# Tuning a minibinder against an Acidithiobacillus DUF4258 protein

The target was a DUF4258 domain-containing protein from Acidithiobacillus, possibly a single domain of it, and the binder was a helical minibinder of 89 residues.

Target sequence: MDLTLTEHAAFAVQRRGIKVEWIEAAILTPDKTEVRDGKQSFLKCHGERGKMLRVVTREDNHHHVITVYFDRRASC

Starting binder: FNQAQARELDILMDELDNPEVDEAFTNMFSFLDAYQRARARQQQQAQQRLRRVERRAAARALAVLERVPQRNLPRVQRHKRLLRRIVAQ

Co-folded model of the target and the binder:
Amino acid sequence: MDLTLTEHAAFAVQRRGIKVEWIEAAILTPDKTEVRDGKQSFLKCHGERGKMLRVVTREDNHHHVITVYFDRRASC
Amino acid sequence: FNQAQARELDILMDELDNPEVDEAFTNMFSFLDAYQRARARQQQQAQQRLRRVERRAAARALAVLERVPQRNLPRVQRHKRLLRRIVAQ
């Protein structure tokens, strides 16, 4: 998959120890998706951590990643 | 609002452990992305315009250097090579 991480997204991914394959899985086979305030979110349960991974992208380009974090409200 | 500030907000976002904060700060990151993309497009357009002018000027200078009596001097040949690189950019 051809992803573009913003400078901020790269920082967030590195700081949180998130692997690129987790981001790809969330985009390809999400458990849930949301569109809010012009942003697209892909949510996928990351079973190893028991947390829902949230990948935030542009609405018009789902391969353009703005940030990634483990969502506090969306447990799995 | 810049990358260093965004990094500080990302760290604070984890410390506050609050979904409303998560959403608000994510909107700030989205704004930073949009701002930086708009700035990059403006810079790229300006740079492309300058490169076109530069290429045209280099091509004219190269044509002149090809016609001077001194065209085979090592100094002249070095500058012709530079001008060819500029034309090809």
């Amino acid at each position: 998959m051809d992803l573009t991480l913003t400078e901020h997204a790269a920082f967030a991914v590195q700081r949180r120890g998130i692997k690129v394959e987790w981001i790809e899985a969330a985009i390809l086979t999400p458990d849930k998706t949301e569109v809010r305030d012009g942003k697209q979110s892909f949510l996928k349960c990351h079973g190893e951590r028991g947390k829902m991974l949230r990948v935030v992208t542009r609405e018009d380009n789902h391969h353009h990643v703005i940030t990634v974090y483990f969502d506090r409200r969306a447990s799995c | 609002f810049n990358q260093a500030q965004a990094r500080e907000l990302d760290i604070l976002m984890d410390e506050l452990d609050n979904p409303e904060v998560d959403e608000a700060f994510t909107n700030m990151f989205s704004f930073l992305d949009a701002y930086q993309r708009a700035r990059a497009r403006q810079q790229q357009q300006a740079q492309q315009r300058l490169r076109r002018v530069e290429r045209r000027a280099a091509a004219r200078a190269l044509a002149v250097l090809e016609r001077v009596p001194q065209r085979n001097l090592p100094r002249v040949q070095r500058h012709k090579r530079l001008l060819r690189r500029i034309v090809a950019q």

The target site combined basic residues (R15, R16, R36, K39, R58, R72, R73) with packing surfaces around H8, F11, V56, T67 and Y69. The binder met it with helix 1, helix 2 and the loop between them. Every structure here, like every gain, loss or tie, was computed rather than measured.

## Step 1: D33S

The predicted effect of the binder mutation D33S on binding was detrimental. In helix 2, D33 had rested against target T6 and H64 and hydrogen-bonded to H64. Serine kept the bond but lost the packing, suggesting that aspartate's size or charge helped.

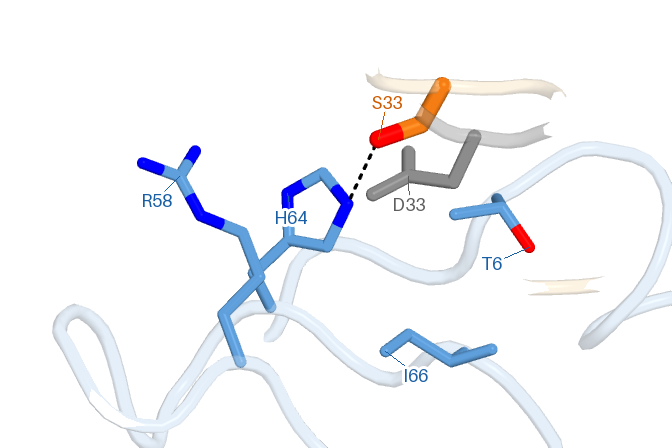
D33S, with the old side chain gray, the new one orange, and target T6, R58, H64 and I66 blue. Throughout, dashed lines are the polar contacts of just the one model drawn; the discussion ignores those that don't recur across predictions.

## Step 2: A6G, D17K, E23L

Predicted affinity after A6G, D17K and E23L stood far below that of the current lead, still the starting design. Binder A6 had touched target H8, while D17 and E23 had formed salt bridges with target R72 and R36. The variant could not be placed reliably. Removing acids from a basic site was a plausible cause, though glycine may also have loosened helix 1.

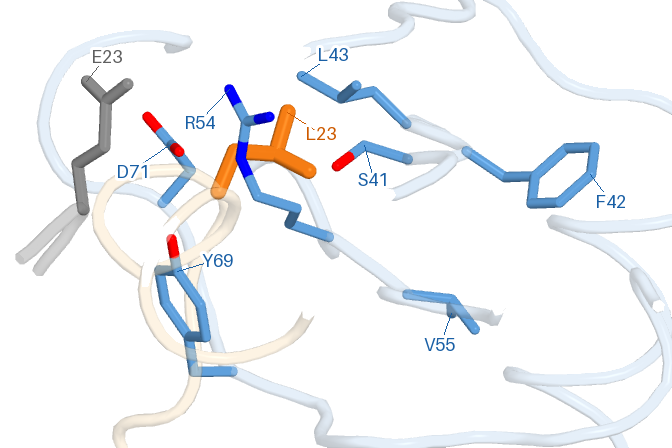
E23L laid onto the earlier pose, with target residues including S41, L43, R54 and Y69.

## Step 3: T26Y

Once T26Y was introduced, the modelled interaction weakened sharply. T26 in helix 2 had sat against target K39 and V56. With tyrosine, no convincing arrangement emerged, probably because the ring needed too much room.

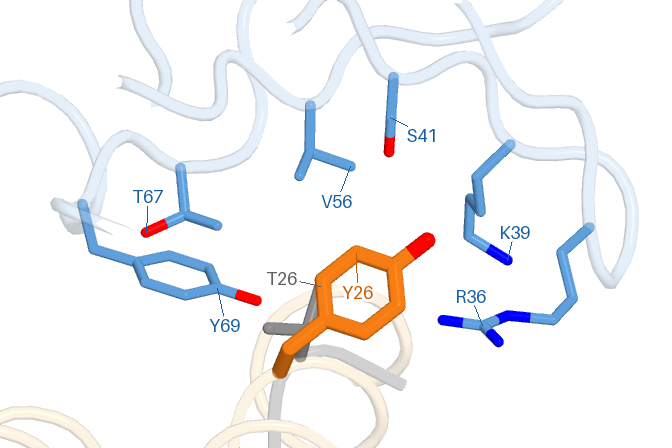
T26Y with target residues including K39, V56, T67 and Y69.

## Step 4: T26Y, F29K, D33T

When the binder acquired T26Y, F29K and D33T, the complex was predicted to be far less stable, and its geometry was uncertain. Lysine replaced a ring that had lain against target H8 and T67, and threonine replaced the partner of target H64. Since T26Y alone had been so costly, their contributions remained unknown.

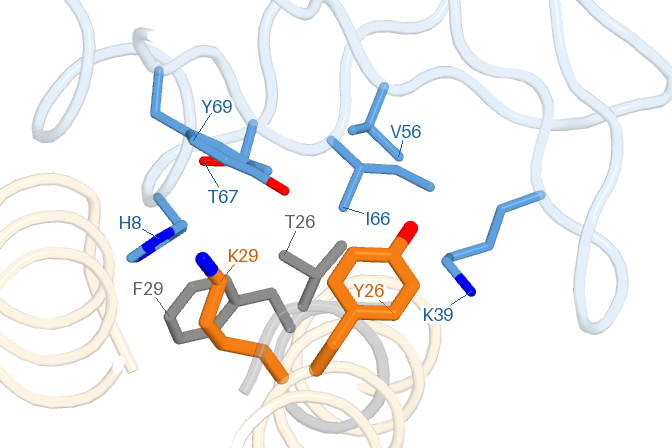
T26Y and F29K laid onto the earlier pose, with target residues including H8, K39, V56 and T67.

## Step 5: R7I, D14L, S30Q

With R7I, D14L and S30Q in place, the target was expected to be held more weakly. Binder I7 preserved the contact with target F11, and Q30 added hydrogen bonds to the backbone of target D37 and G38. However, binder L14 only grazed target R15, R16 and R72, where aspartate had made salt bridges. That loss may have outweighed the gains.

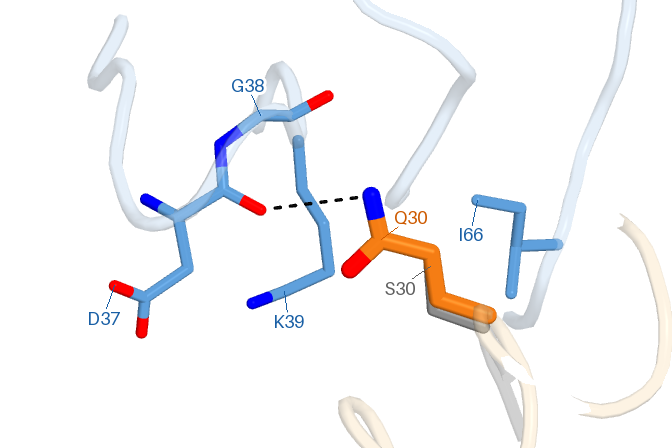
S30Q with target D37, G38, K39 and I66.

## Step 6: F29L

With F29L, the design was predicted to rank far below the current lead as a binder. F29 in helix 2 had covered target H8 and T67, and the variant had no dependable binding position. In this background, leucine seemed a poor substitute for a broad, flat ring.

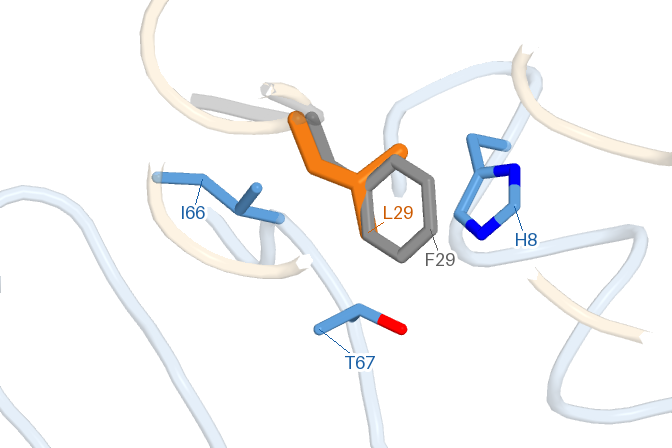
F29L with target H8, I66 and T67.

## Step 7: D17G

The computed effect of D17G on binding was favorable. Loop residue D17 had formed a salt bridge with target R72, which glycine scarcely reached. The contacts did not explain the gain, although glycine may have eased the turn between the helices. This variant became the current lead.

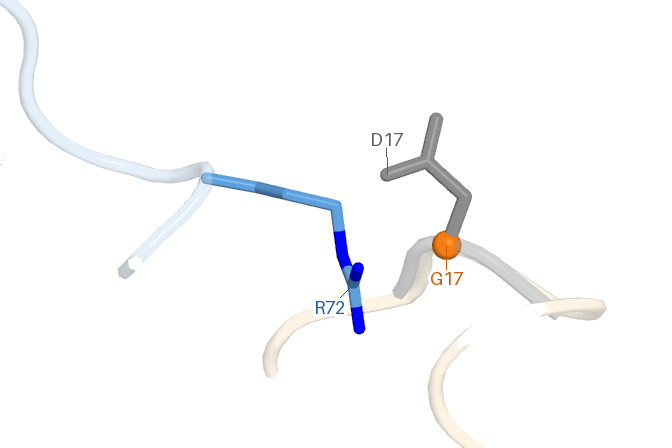
D17G with target R72.

## Step 8: Q3L, Q5E, D22N

After Q3L, Q5E and D22N, predicted affinity fell far below the current lead's, with no trustworthy model of the complex. Binder Q3 had touched target E7 and H8, while Q5 had no steady partner. Binder D22 had met target Y69 and paired with R72, making its lost charge a reasonable but unproven suspect.

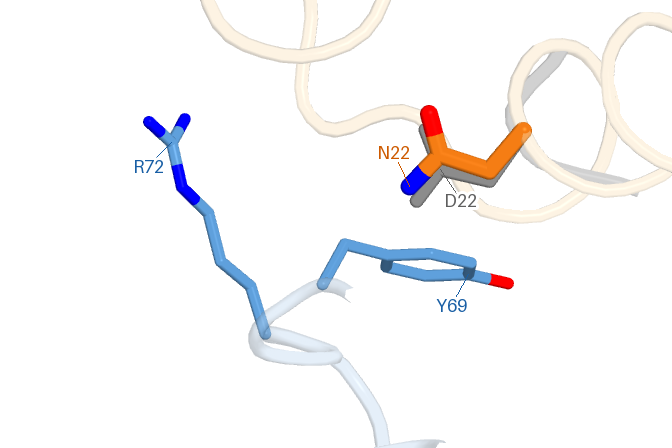
D22N with target Y69 and R72.

## Step 9: D10Q, P19Y, D22M

Introducing D10Q, P19Y and D22M greatly weakened the modelled interaction and left the binder's placement unresolved. Binder D10 had bridged to target R15 and R16, D22 to target R72, and P19 had leaned on target R73. Losing the acids plausibly hurt, as might replacing the proline at the start of helix 2.

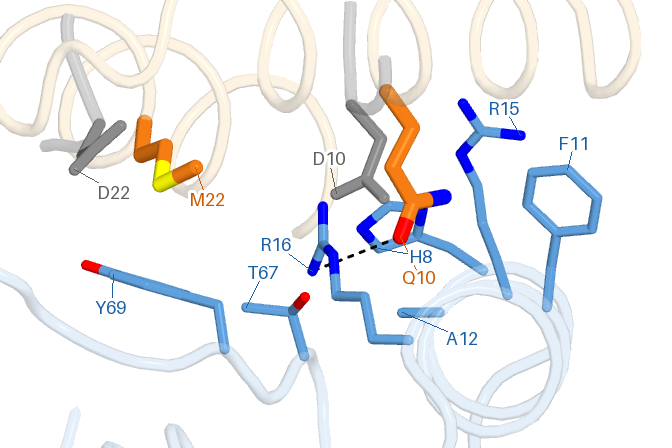
D10Q and D22M with target residues including H8, R15, R16 and Y69.

## Step 10: D14E

Once the binder acquired D14E, the complex was expected to be less stable. In helix 1, aspartate had made salt bridges with target R15, R16 and R72. Glutamate kept only the R15 bridge and met R72 through a backbone hydrogen bond. The charge was unchanged, so the extra length apparently fitted this arginine cluster less well.

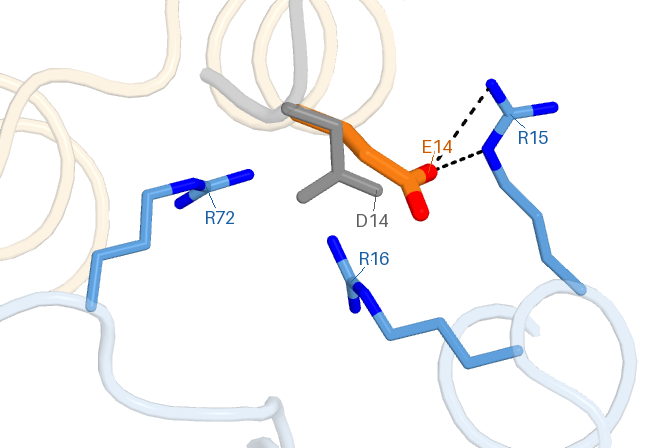
D14E with target R15, R16 and R72.

## Step 11: F29L, S30V, R37T

A binder carrying F29L, S30V and R37T was predicted to hold the target more weakly. Binder L29 still met target H8 and T67, V30 kept target K39 but lost I66, and T37 largely withdrew from target R58, removing a like-charge pairing. Leucine at 29 was therefore compatible with a defined complex here, perhaps helped by the other sequence differences.

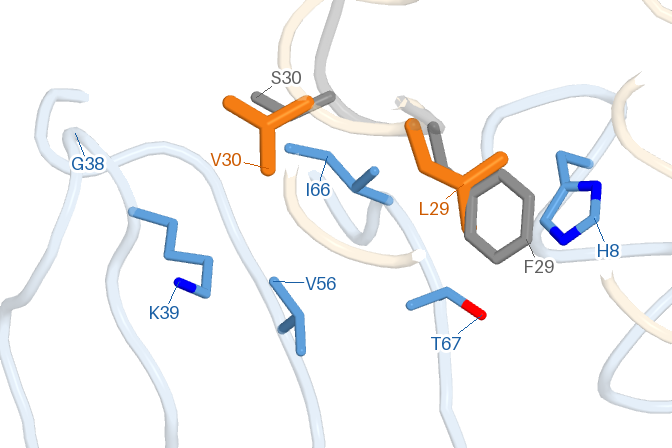
F29L and S30V with target residues including H8, K39, I66 and T67.

## Step 12: G17D, T26V, Q42G

With G17D, T26V and Q42G, the design ranked far above the current lead in predicted binding, and replaced it. Binder D17 regained its salt bridge with target R72. Binder V26 kept target K39 and V56 and added Y69, while loop position 42 had no steady contact before or after.

Valine resembles threonine in shape but has a methyl in place of the hydroxyl, which plausibly suited this partly nonpolar patch. No variant isolated it, however, so the credit belonged to the combination.

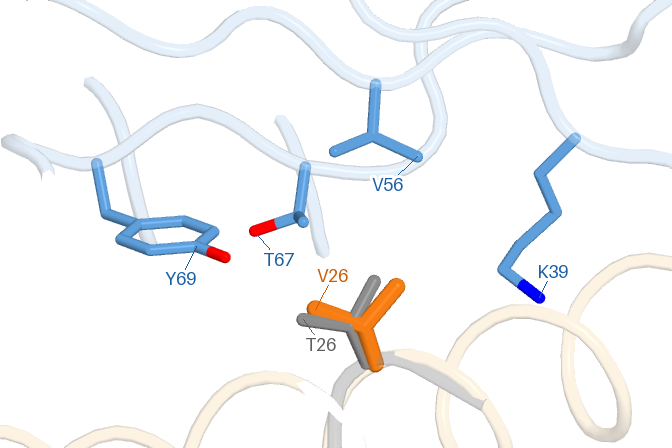
T26V with target K39, V56, T67 and Y69.

## Step 13: Q3L

The predicted effect of Q3L on binding was roughly neutral. Near the start of helix 1, leucine lay against target E7 and H8 as glutamine had, so the amide seemed dispensable. The mutation was not kept.

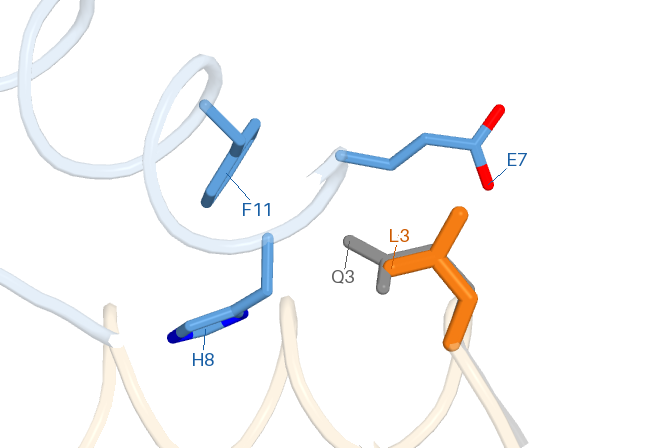
Q3L with target E7, H8 and F11.

## Step 14: A6H, M13Y, D17Q

Computed affinity after A6H, M13Y and D17Q stood far below that of the current lead. Binder H6 lost alanine's contact with target H8, Y13 added packing against target R16, and Q17 traded its salt bridge with target R72 for a hydrogen bond and packing. Binder D14 also lost its bridge to R72. Extra bulk on helix 1 and poorer charge pairing could both have contributed.

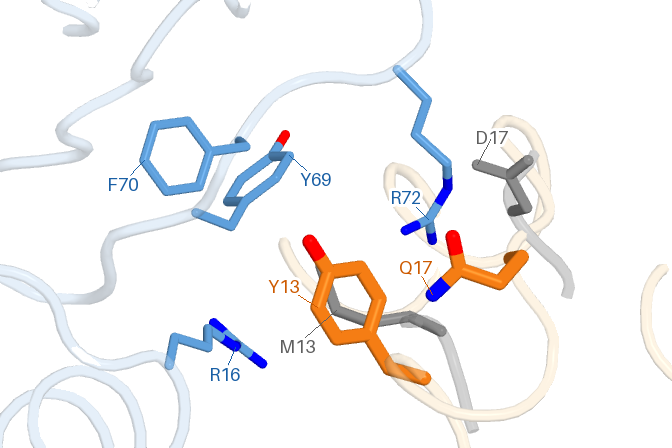
M13Y and D17Q with target R16, Y69, F70 and R72.

## Step 15: F29Y

Once F29Y was introduced, the modelled interaction persisted about unaltered. Tyrosine covered target H8 and T67 as phenylalanine had, suggesting that the ring mattered and the hydroxyl added little. The current lead retained F29.

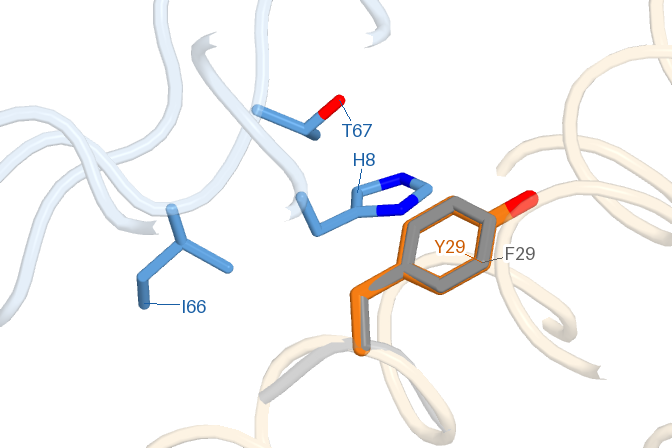
F29Y with target H8, I66 and T67.

## Step 16: M13A, P19G, V26T

When the binder acquired M13A, P19G and V26T, the complex was predicted to be much less stable. The binder sat differently: A13 lost methionine's contacts with target Y69 and R72, T26 had no steady partner, and G19 merely brushed the target where proline had rested on R72 and R73. Reduced nonpolar packing and a looser backbone may together have caused the shift.

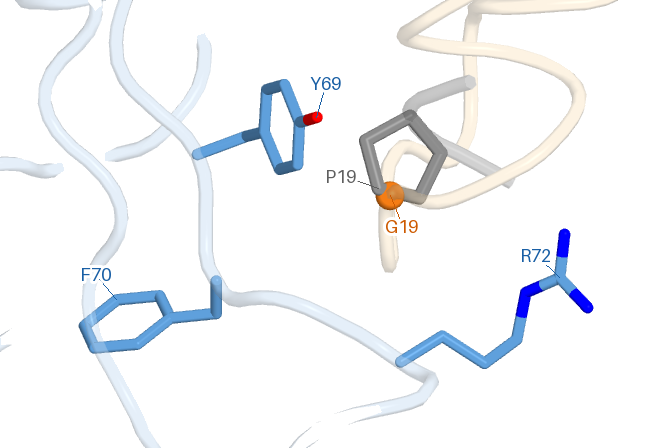
P19G, with the old binder laid onto the new pose, and target Y69, F70 and R72.

## The final design

The best design came from step 12 and ranked far above the start in predicted binding, with a confidently modelled interface. Because position 17 had returned to aspartate, its only net mutations were T26V and Q42G.

Final binder: FNQAQARELDILMDELDNPEVDEAFVNMFSFLDAYQRARARGQQQAQQRLRRVERRAAARALAVLERVPQRNLPRVQRHKRLLRRIVAQ

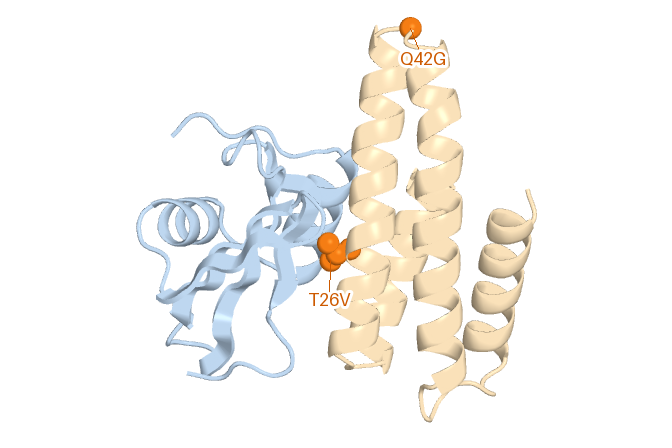
The final complex, with the target pale blue, the binder pale orange and side chains that differ from the start as orange spheres.

## What this target wanted from a binder

The predictions favored acids at binder positions 10, 14 and 22, facing target R15, R16 and R72. The clearest evidence was at 14, where aspartate outperformed glutamate. Binder D10 and D22, like E23 opposite target R36, were changed only in groups. Position 17 was more forgiving, since glycine and aspartate each appeared in an improved design.

For packing, the predictions favored a compact nonpolar residue at binder position 26, beside target V56 and Y69, though valine was seen only alongside G42. They also favored an aromatic ring at 29 against target H8 and T67, aspartate at 33 against target H64 and, more tentatively, keeping binder A6, M13 and P19. They disfavored tyrosine at 26, leucine at 29 and combinations that removed the acids at 10, 14 or 22.